User: What surface does this nanobody cover on its target, a putative acyl-CoA N-acyltransferase from Vibrio?

Target: MVLVSFEFESKTYTRLLPMLISPDVVHEDAFIEFYNDIQTHDPLGCDFYSEGIEDFQAYIKSLLDEEQGINLKPGYVPCSHRWYLDEKSNIVGTLRIRHRLDSEFHKQELGHIGFDIAPSYRGMGYAVKMLLSGLDVARQLGISEVLVTTSEDNKASQSVIKKSGGMFESKIFSPVFNDVVERYWIKTSEFAGL

Starting nanobody: QVQLQESGGGLVQAGGSLRLSCAGSGRFSRMNIPAWFRQAPGKEREFVSSIRPPGGSTVYRDSVKGRFTIARDNAANAVYLQMNSLKPEDTAVYYCAASVNPSGDLYWGQGTQVTVSS

The predicted pose of the binder on its target:
């Protein structure tokens, strides 16, 4: 993640490169726009984020707590949540990095990393950039190789994973998703910090 | 905050039956793929059954096939697990779960105890 800065009227202005950030209360308006984009174009996806609309400050706290491994819901593991901002500070995507895989569901079907791109920002190359930035976070967490899964019918996600260095492992039937998922491994040490 | 709410657990003799219920409310009113899990003392939480709309495709762990039946009531936004021919090895806390994002973790209820005595 790289910031390029310049001065204007005694303020430091940063030309924002797209970057991965921790969830933060200062981005409430951007989160509302992210949610509205999903609600408009992919409405079944909005339930996952609805807590942030109901009480944004509590939602941010819950995500930060999850990263610290405190107040975890039953069956959860510590998980780092990240938002991918564009140059205008819009939230174009979200990424989740589970610190470990404890259950068979985690190990087989869900994996370390999940991610979403807001519908209006899909097909613009953001997903690969976001996932590559997330691999660096995973490496800093001490995870040398991440498992990422996606439906066999989700060709876009498969392409993103492969372009990010993912190596196909297998297909399995997921009893939880009632679907066939493809399993990919991505090493976190390659090209990190470039 | 609205959560998944399980009910229907209890003590039952081997060979008996119980019906578990899970109600979703609030942001879970459109449960995408509801599932049942269970956890016996000292064991890992394990998958029991799931049901997928539309069409109601069902999945069961092998050890419960033919004895357990999962069903969904879309009007009530509820999921049921009918457990027949119960065995002592079915003793566990049973959890309702829901997948609302295929790359996010499951949402869990608080669990309901099922104890099967011989």
């Amino acid at each position: 993640m790289v910031l390029v800065s310049f001065e204007f009227e005694s303020k430091t202005y940063t030309r924002l490169l797209p970057m991965l950030i921790s969830p933060d209360v200062v981005h409430e308006d951007a989160f509302i726009e992210f949610y509205n984009d999903i609600q408009t174009h992919d409405p079944l996806g909005c339930d996952f984020y609805s807590e942030g609309i109901e009480d944004f400050q509590a939602y941010i706290k819950s995500l930060l707590d999850e990263e610290q491994g405190i107040n975890l819901k039953p069956g959860y593991v510590p998980c780092s949540h990240r938002w991918y901002l564009d140059e205008k500070s819009n939230i174009v995507g979200t990424l989740r990095i589970r610190h470990r895989l404890d259950s068979e569901f985690h190990k087989q079907e869900l994996g370390h990393i999940g991610f979403d791109i807001a519908p209006s920002y899909r097909g613009m190359g953001y997903a690969v950039k976001m996932l590559l930035s997330g691999l660096d976070v995973a490496r800093q967490l001490g995870i040398s190789e991440v498992l990422v899964t996606t439906s066999e019918d989700n060709k876009a996600s498969q392409s993103v994973i492969k372009k990010s260095g993912g190596m196909f492992e297998s297909k399995i039937f997921s009893p939880v998703f009632n679907d066939v998922v493809e399993r990919y491994w991505i090493k976190t040490s390659e090209f990190a910090g470039l | 905050q609205v959560q998944l709410q399980e009910s229907g657990g209890g003590l039952v003799q081997a060979g008996g039956s119980l019906r578990l219920s899970c109600a979703g409310s609030g942001r879970f009113s459109r449960m995408n793929i509801p599932a049942w899990f269970r956890q016996a003392p000292g064991k890992e939480r394990e998958f029991v059954s799931s049901i997928r709309p539309p069409g109601g495709s069902t999945v069961y762990r092998d050890s419960v096939k033919g004895r357990f039946t999962i069903a969904r009531d879309n009007a009530a936004n509820a999921v049921y697990l009918q457990m027949n021919s119960l065995k002592p090895e079915d003793t566990a806390v049973y959890y309702c779960a829901a997948s609302v994002n295929p790359s996010g973790d499951l949402y869990w209820g608080q669990g309901t105890q099922v104890t099967v005595s011989s």

Advisor: It spans two target loops, around Y76 and P175 to F177, strands carrying R96 and R98, and helices bearing F48 and H106. The binder's CDR2 and framework lie against the P175 loop, while CDR3 reaches across the rest. Numbering is sequential along each chain, with no antibody scheme. Every structure and outcome here is a prediction, with no measured affinity behind it.

User: The first round changes CDR3: P to G at position 102, G to E at position 104 and D to R at position 105. What happens?

Advisor: Predicted affinity falls sharply. The binder's E104 forms salt bridges with target R96 and R98, and its R105 with target E109, but the pose shifts and position 105 gives up target Y76, H106 and L110. Position 102 trades target F177 for a backbone hydrogen bond to D47. No single swap can be blamed, and the starting design remains the incumbent, the best so far.

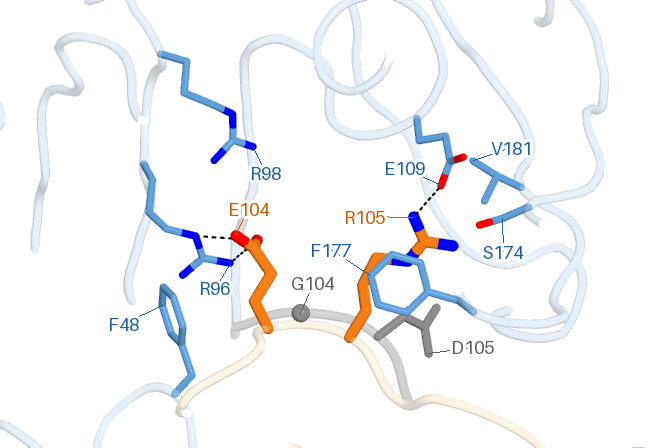
D to R at position 105 and G to E at position 104 near target R96, R98 and E109, with the old binder overlaid on the new pose, old side chains gray, new ones orange and target residues blue. The close-ups each come from a single predicted structure, whose polar contacts are dashed; some don't hold up in repeat predictions, and the text doesn't count them.

User: What about N to A at position 101, also in CDR3?

Advisor: The swap is predicted to be harmful. Alanine keeps the contact with target F48 but cannot make asparagine's hydrogen bond to target D116. Losing that polar group may be the cost, so N101 stays.

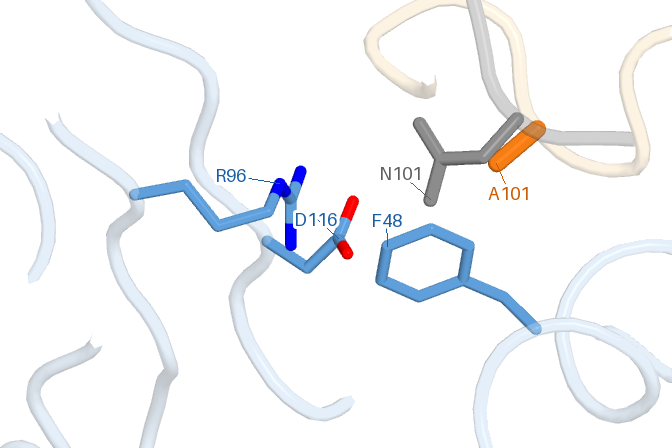
N to A at position 101, with target F48, R96 and D116.

User: And L to G at position 106?

Advisor: The variant is far less likely to bind, by the model, and has no reliable placement. In the incumbent, this CDR3 leucine rests against target F105 and V176 while its backbone hydrogen-bonds to target Y76. Glycine removes the hydrophobic bridge and probably loosens the loop. The leucine is kept.

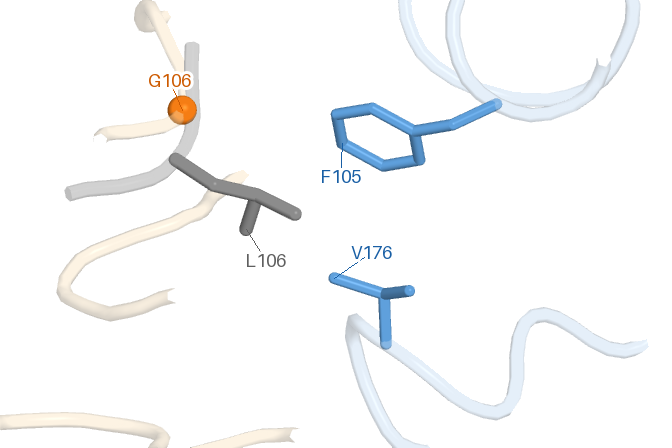
L to G at position 106, with target F105 and V176.

User: Next come R to Q at position 30 and N to L at position 32 in CDR1, with S to D at position 99 in CDR3.

Advisor: Together they badly underperform in silico, with no dependable pose. The binder's R30 only grazes target P43, L44 and D47, its N32 has no steady partner, and its S99 touches target F177. Removing a positive charge near an acid, or putting an acid beside an aromatic ring, could hurt, but the effects cannot be separated. All are dropped.

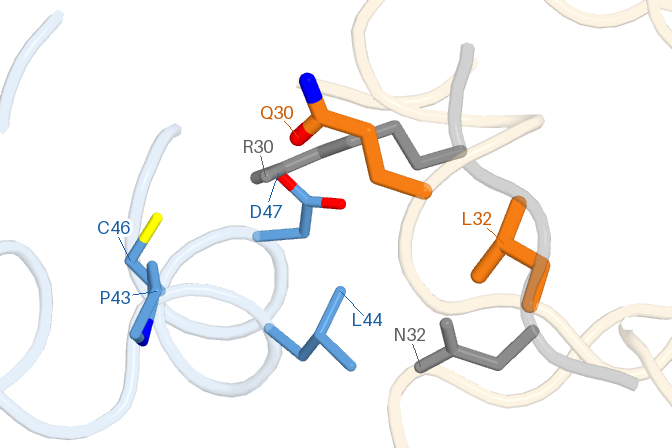
R to Q at position 30 and N to L at position 32, overlaid on the earlier pose near target P43, L44 and D47.

User: How does P to F at position 102 fare?

Advisor: Predicted binding is stronger, and this becomes the incumbent. Both residues lean on target F177, but phenylalanine offers a broad aromatic face, plausibly a better match. Elsewhere, binder N32 gains a hydrogen bond to target D47, and binder Y107 settles against target K73 and P74. Some contacts go, including binder N101's bond to target D116.

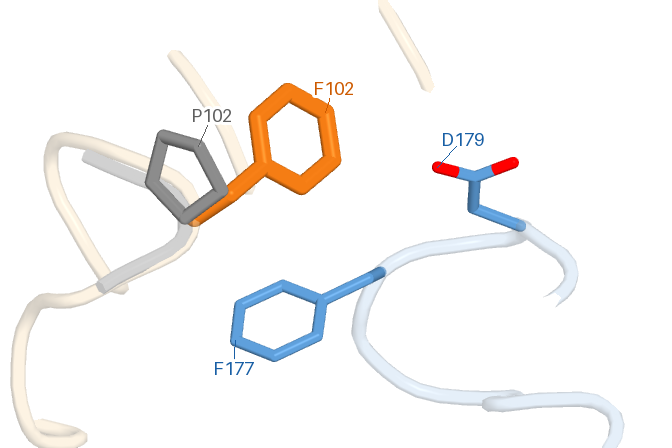
P to F at position 102, with target F177 and D179.

User: Now S to I at position 103, G to K at position 104 and D to N at position 105?

Advisor: This set is predicted to be very harmful, and no trustworthy pose emerges. The incumbent's S103 hydrogen-bonds to target R96 and R98, and its D105 to target H106 and the V77 backbone. Adding a lysine and removing an acid makes CDR3 more positive beside those arginines, which may cause repulsion. No swap is isolated, and none is kept.

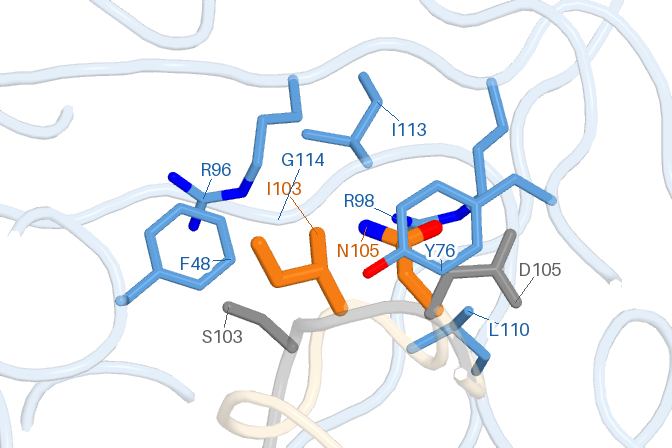
S to I at position 103 and D to N at position 105, overlaid on the earlier pose near target Y76, R96, R98 and L110.

User: What does Y to W at position 107 do?

Advisor: Predicted affinity drops steeply. The CDR3 tyrosine lies against target K73 and P74, whereas tryptophan retains only K73. The neighbouring framework W108 also loses its backbone hydrogen bond to target P74, and binder N32 its bond to target D47. The larger ring may disturb how the binder meets this loop, so tyrosine stays.

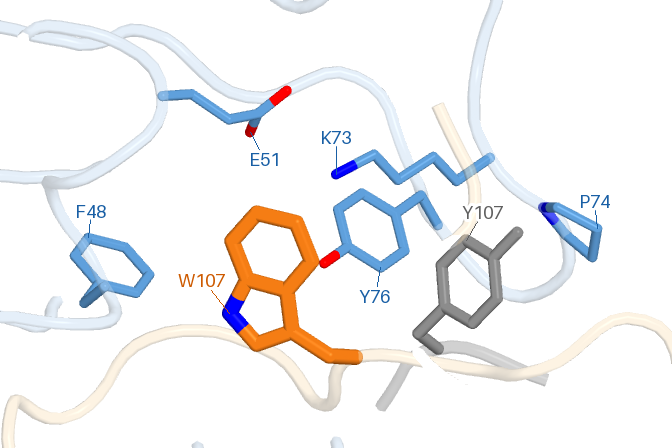
Y to W at position 107, with target K73, P74 and Y76.

User: And I to V at position 33, in CDR1?

Advisor: It underperforms the incumbent by a wide margin in silico. Valine, one carbon smaller, still touches target V176 and F177, although binder N32 loses its bond to target D47. The contacts hardly explain so large a drop. The incumbent keeps isoleucine.

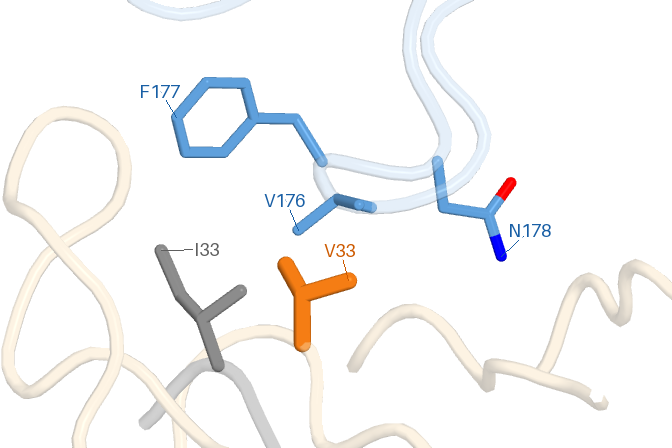
I to V at position 33, with target V176, F177 and N178.

User: Next door, what about N to K at position 32?

Advisor: Predicted binding is much weaker, so the swap is discarded. Asparagine hydrogen-bonds to target D47, while lysine, despite its complementary charge, only brushes D47 and L44. Binder R30 also loses its salt bridge to that aspartate, although binder R52 gains one with target D179. A short polar side chain seems to fit better here.

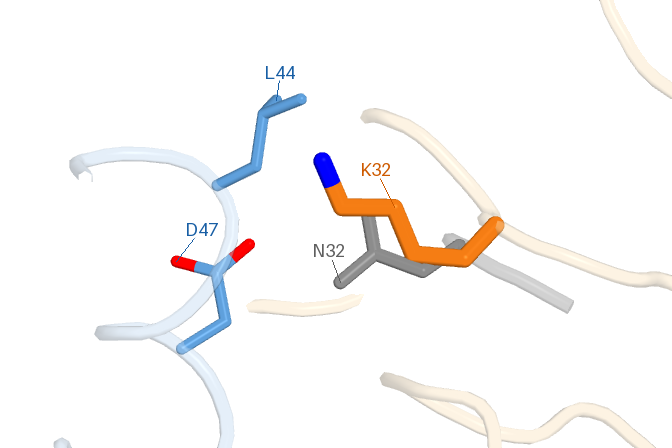
N to K at position 32, with target L44 and D47.

User: What happens with N to I at position 101?

Advisor: The design is less likely to bind, by the model. Both side chains touch target F48. Binder F102 gains contact with target T150 and V181, but binder N32 lets go of target D47, and Y107 of target P74. Since alanine also fares worse, asparagine's polar group may help position the loop, even without the bond to target D116. It stays.

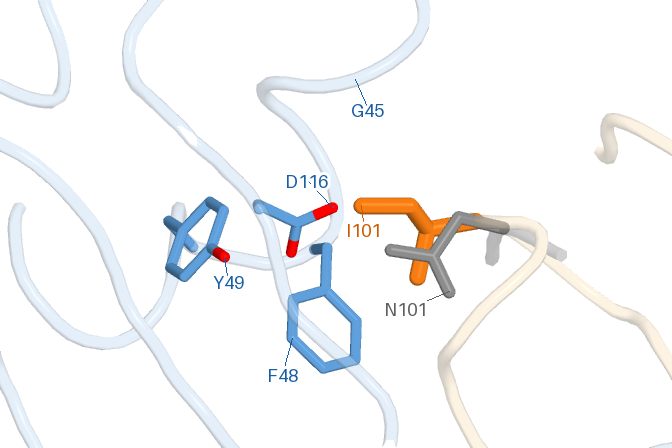
N to I at position 101, with target G45, F48 and D116.

User: And D to E at position 105?

Advisor: This is predicted to be harmless, with no real gain, so the incumbent stands. Glutamate preserves the contacts with target Y76 and L110 and the hydrogen bond to target H106. It adds a salt bridge with target R98 but loses the bond to the V77 backbone, and binder S103 loses its bond to target R96. These changes may roughly cancel.

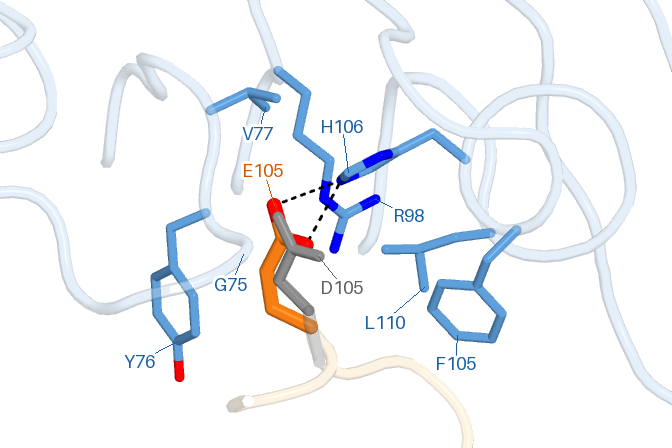
D to E at position 105, with target Y76, R98, H106 and L110.

User: How about F to G at position 102?

Advisor: Predicted affinity falls a long way. Glycine scarcely reaches target F177, and the binder loses the N32 bond to target D47 and contacts from Y107 and W108 to target P74. With phenylalanine ahead of both proline and glycine, covering target F177 appears to matter, and glycine's flexibility may add to the cost. F102 remains.

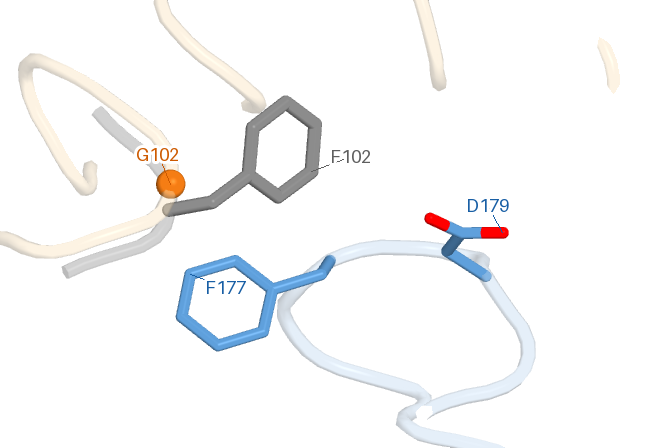
F to G at position 102, with target F177 and D179.

User: What about N to F at position 32?

Advisor: It underperforms in silico and is not kept. The ring cannot replace asparagine's hydrogen bond to target D47 and finds no lasting partner. Binder S103 also loses its backbone bond to target R98. As with lysine, a bigger side chain seems a poor substitute for that polar contact.

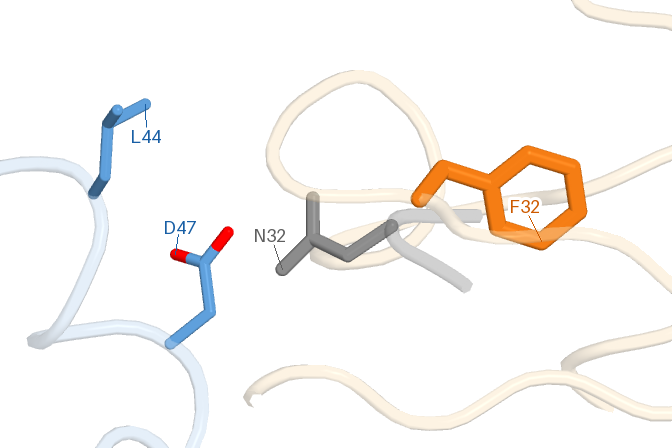
N to F at position 32, with target L44 and D47.

User: And S to F at position 103?

Advisor: Predicted affinity rises, making this the new incumbent. Serine's hydrogen bonds to target R96 and R98 give way to a ring nestled among target T150, S151, F177, D179 and V181. Binder D105 gains a salt bridge with target R98 while easing away from L110. Filling space that serine cannot reach probably outweighs the lost bonds.

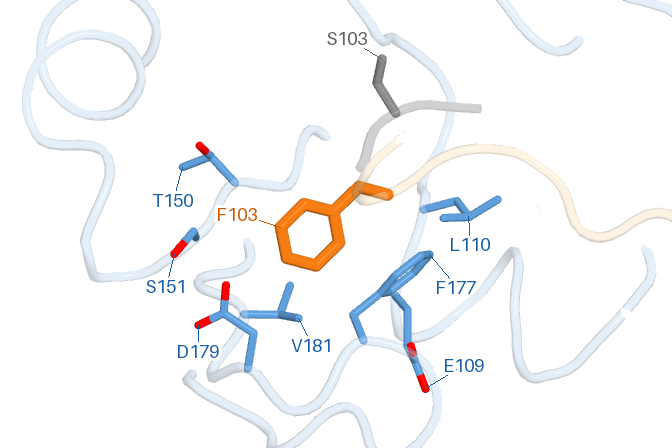
S to F at position 103, with target T150, S151, F177, D179 and V181.

User: What does D to F at position 105 do?

Advisor: The swap is predicted to be severely harmful, leaving no credible pose. The binder's aspartate touches target Y76, pairs with R98 and hydrogen-bonds to H106. Phenylalanine can make neither polar interaction and is much bulkier. Given that glutamate is tolerated, the site seems to favor an acid. D105 stays.

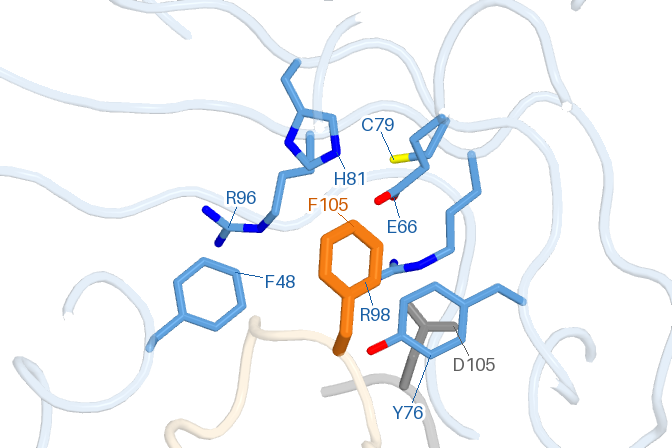
D to F at position 105, with target Y76, R96 and R98.

User: What about combining I to V at position 33, S to A at position 99 and G to T at position 104?

Advisor: The combination outperforms the incumbent in silico and replaces it. Binder V33 keeps target V176 and F177, and A99, like serine, only skims F177. T104 now rests against target F48, which binder N101 leaves. Binder V100 gains target D47, while F103 adds target T149 and a backbone bond to R96. Threonine may fill space that glycine leaves open, but no swap can take the credit alone. Valine by itself fares badly in an earlier design, so its effect may depend on its surroundings.

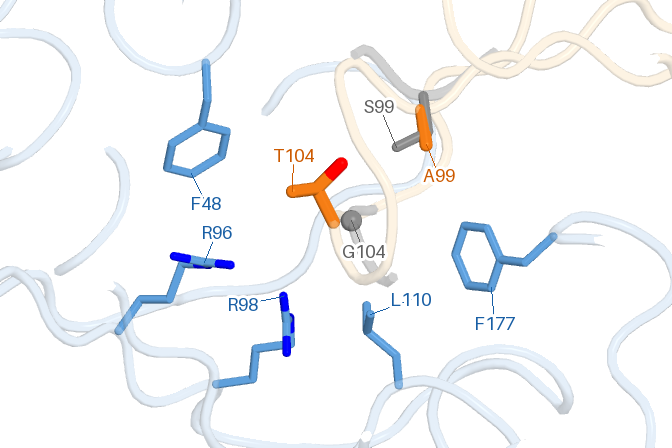
G to T at position 104 and S to A at position 99, with target F48, R96, R98 and F177.

User: Which design is best overall?

Advisor: The one carrying V33, A99, F102, F103 and T104. Its predicted binding is much stronger than the starting design's, and its interface is modelled with confidence.

Final nanobody: QVQLQESGGGLVQAGGSLRLSCAGSGRFSRMNVPAWFRQAPGKEREFVSSIRPPGGSTVYRDSVKGRFTIARDNAANAVYLQMNSLKPEDTAVYYCAAAVNFFTDLYWGQGTQVTVSS

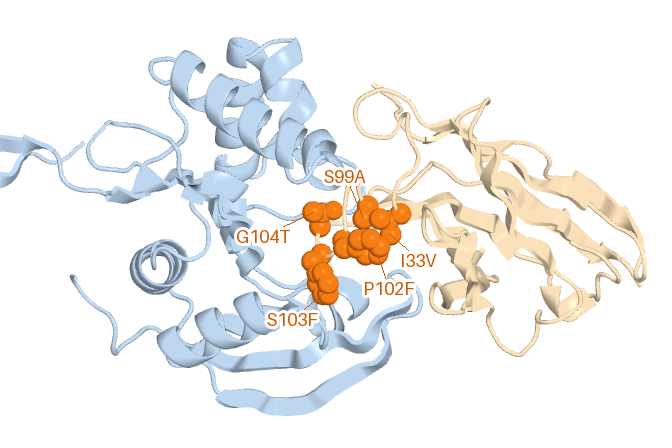
The whole final complex, with the target pale blue, the binder pale orange and side chains that differ from the start as orange spheres.

User: So what does this target want from a binder?

Advisor: The predictions favor hydrophobic cover for target V176 and F177: phenylalanine at binder positions 102 and 103, the latter reaching the T149 to S151 strand, and leucine at 106. Framework F37 and F47 and the CDR2 residues also hold the P175 loop, though no round varies them.

Around that core, they favor an acid at binder position 105 for target R98 and H106, asparagine at 32 for target D47, asparagine at 101, and tyrosine at 107 against target K73 and P74. Valine at 33, alanine at 99 and threonine at 104 are supported only as a set.

They argue against glycine at binder positions 102 or 106, lysine or phenylalanine at 32, alanine or isoleucine at 101, phenylalanine at 105 and tryptophan at 107. Extra positive charge facing the target's arginines also looks unfavorable, although that evidence comes only from combined swaps.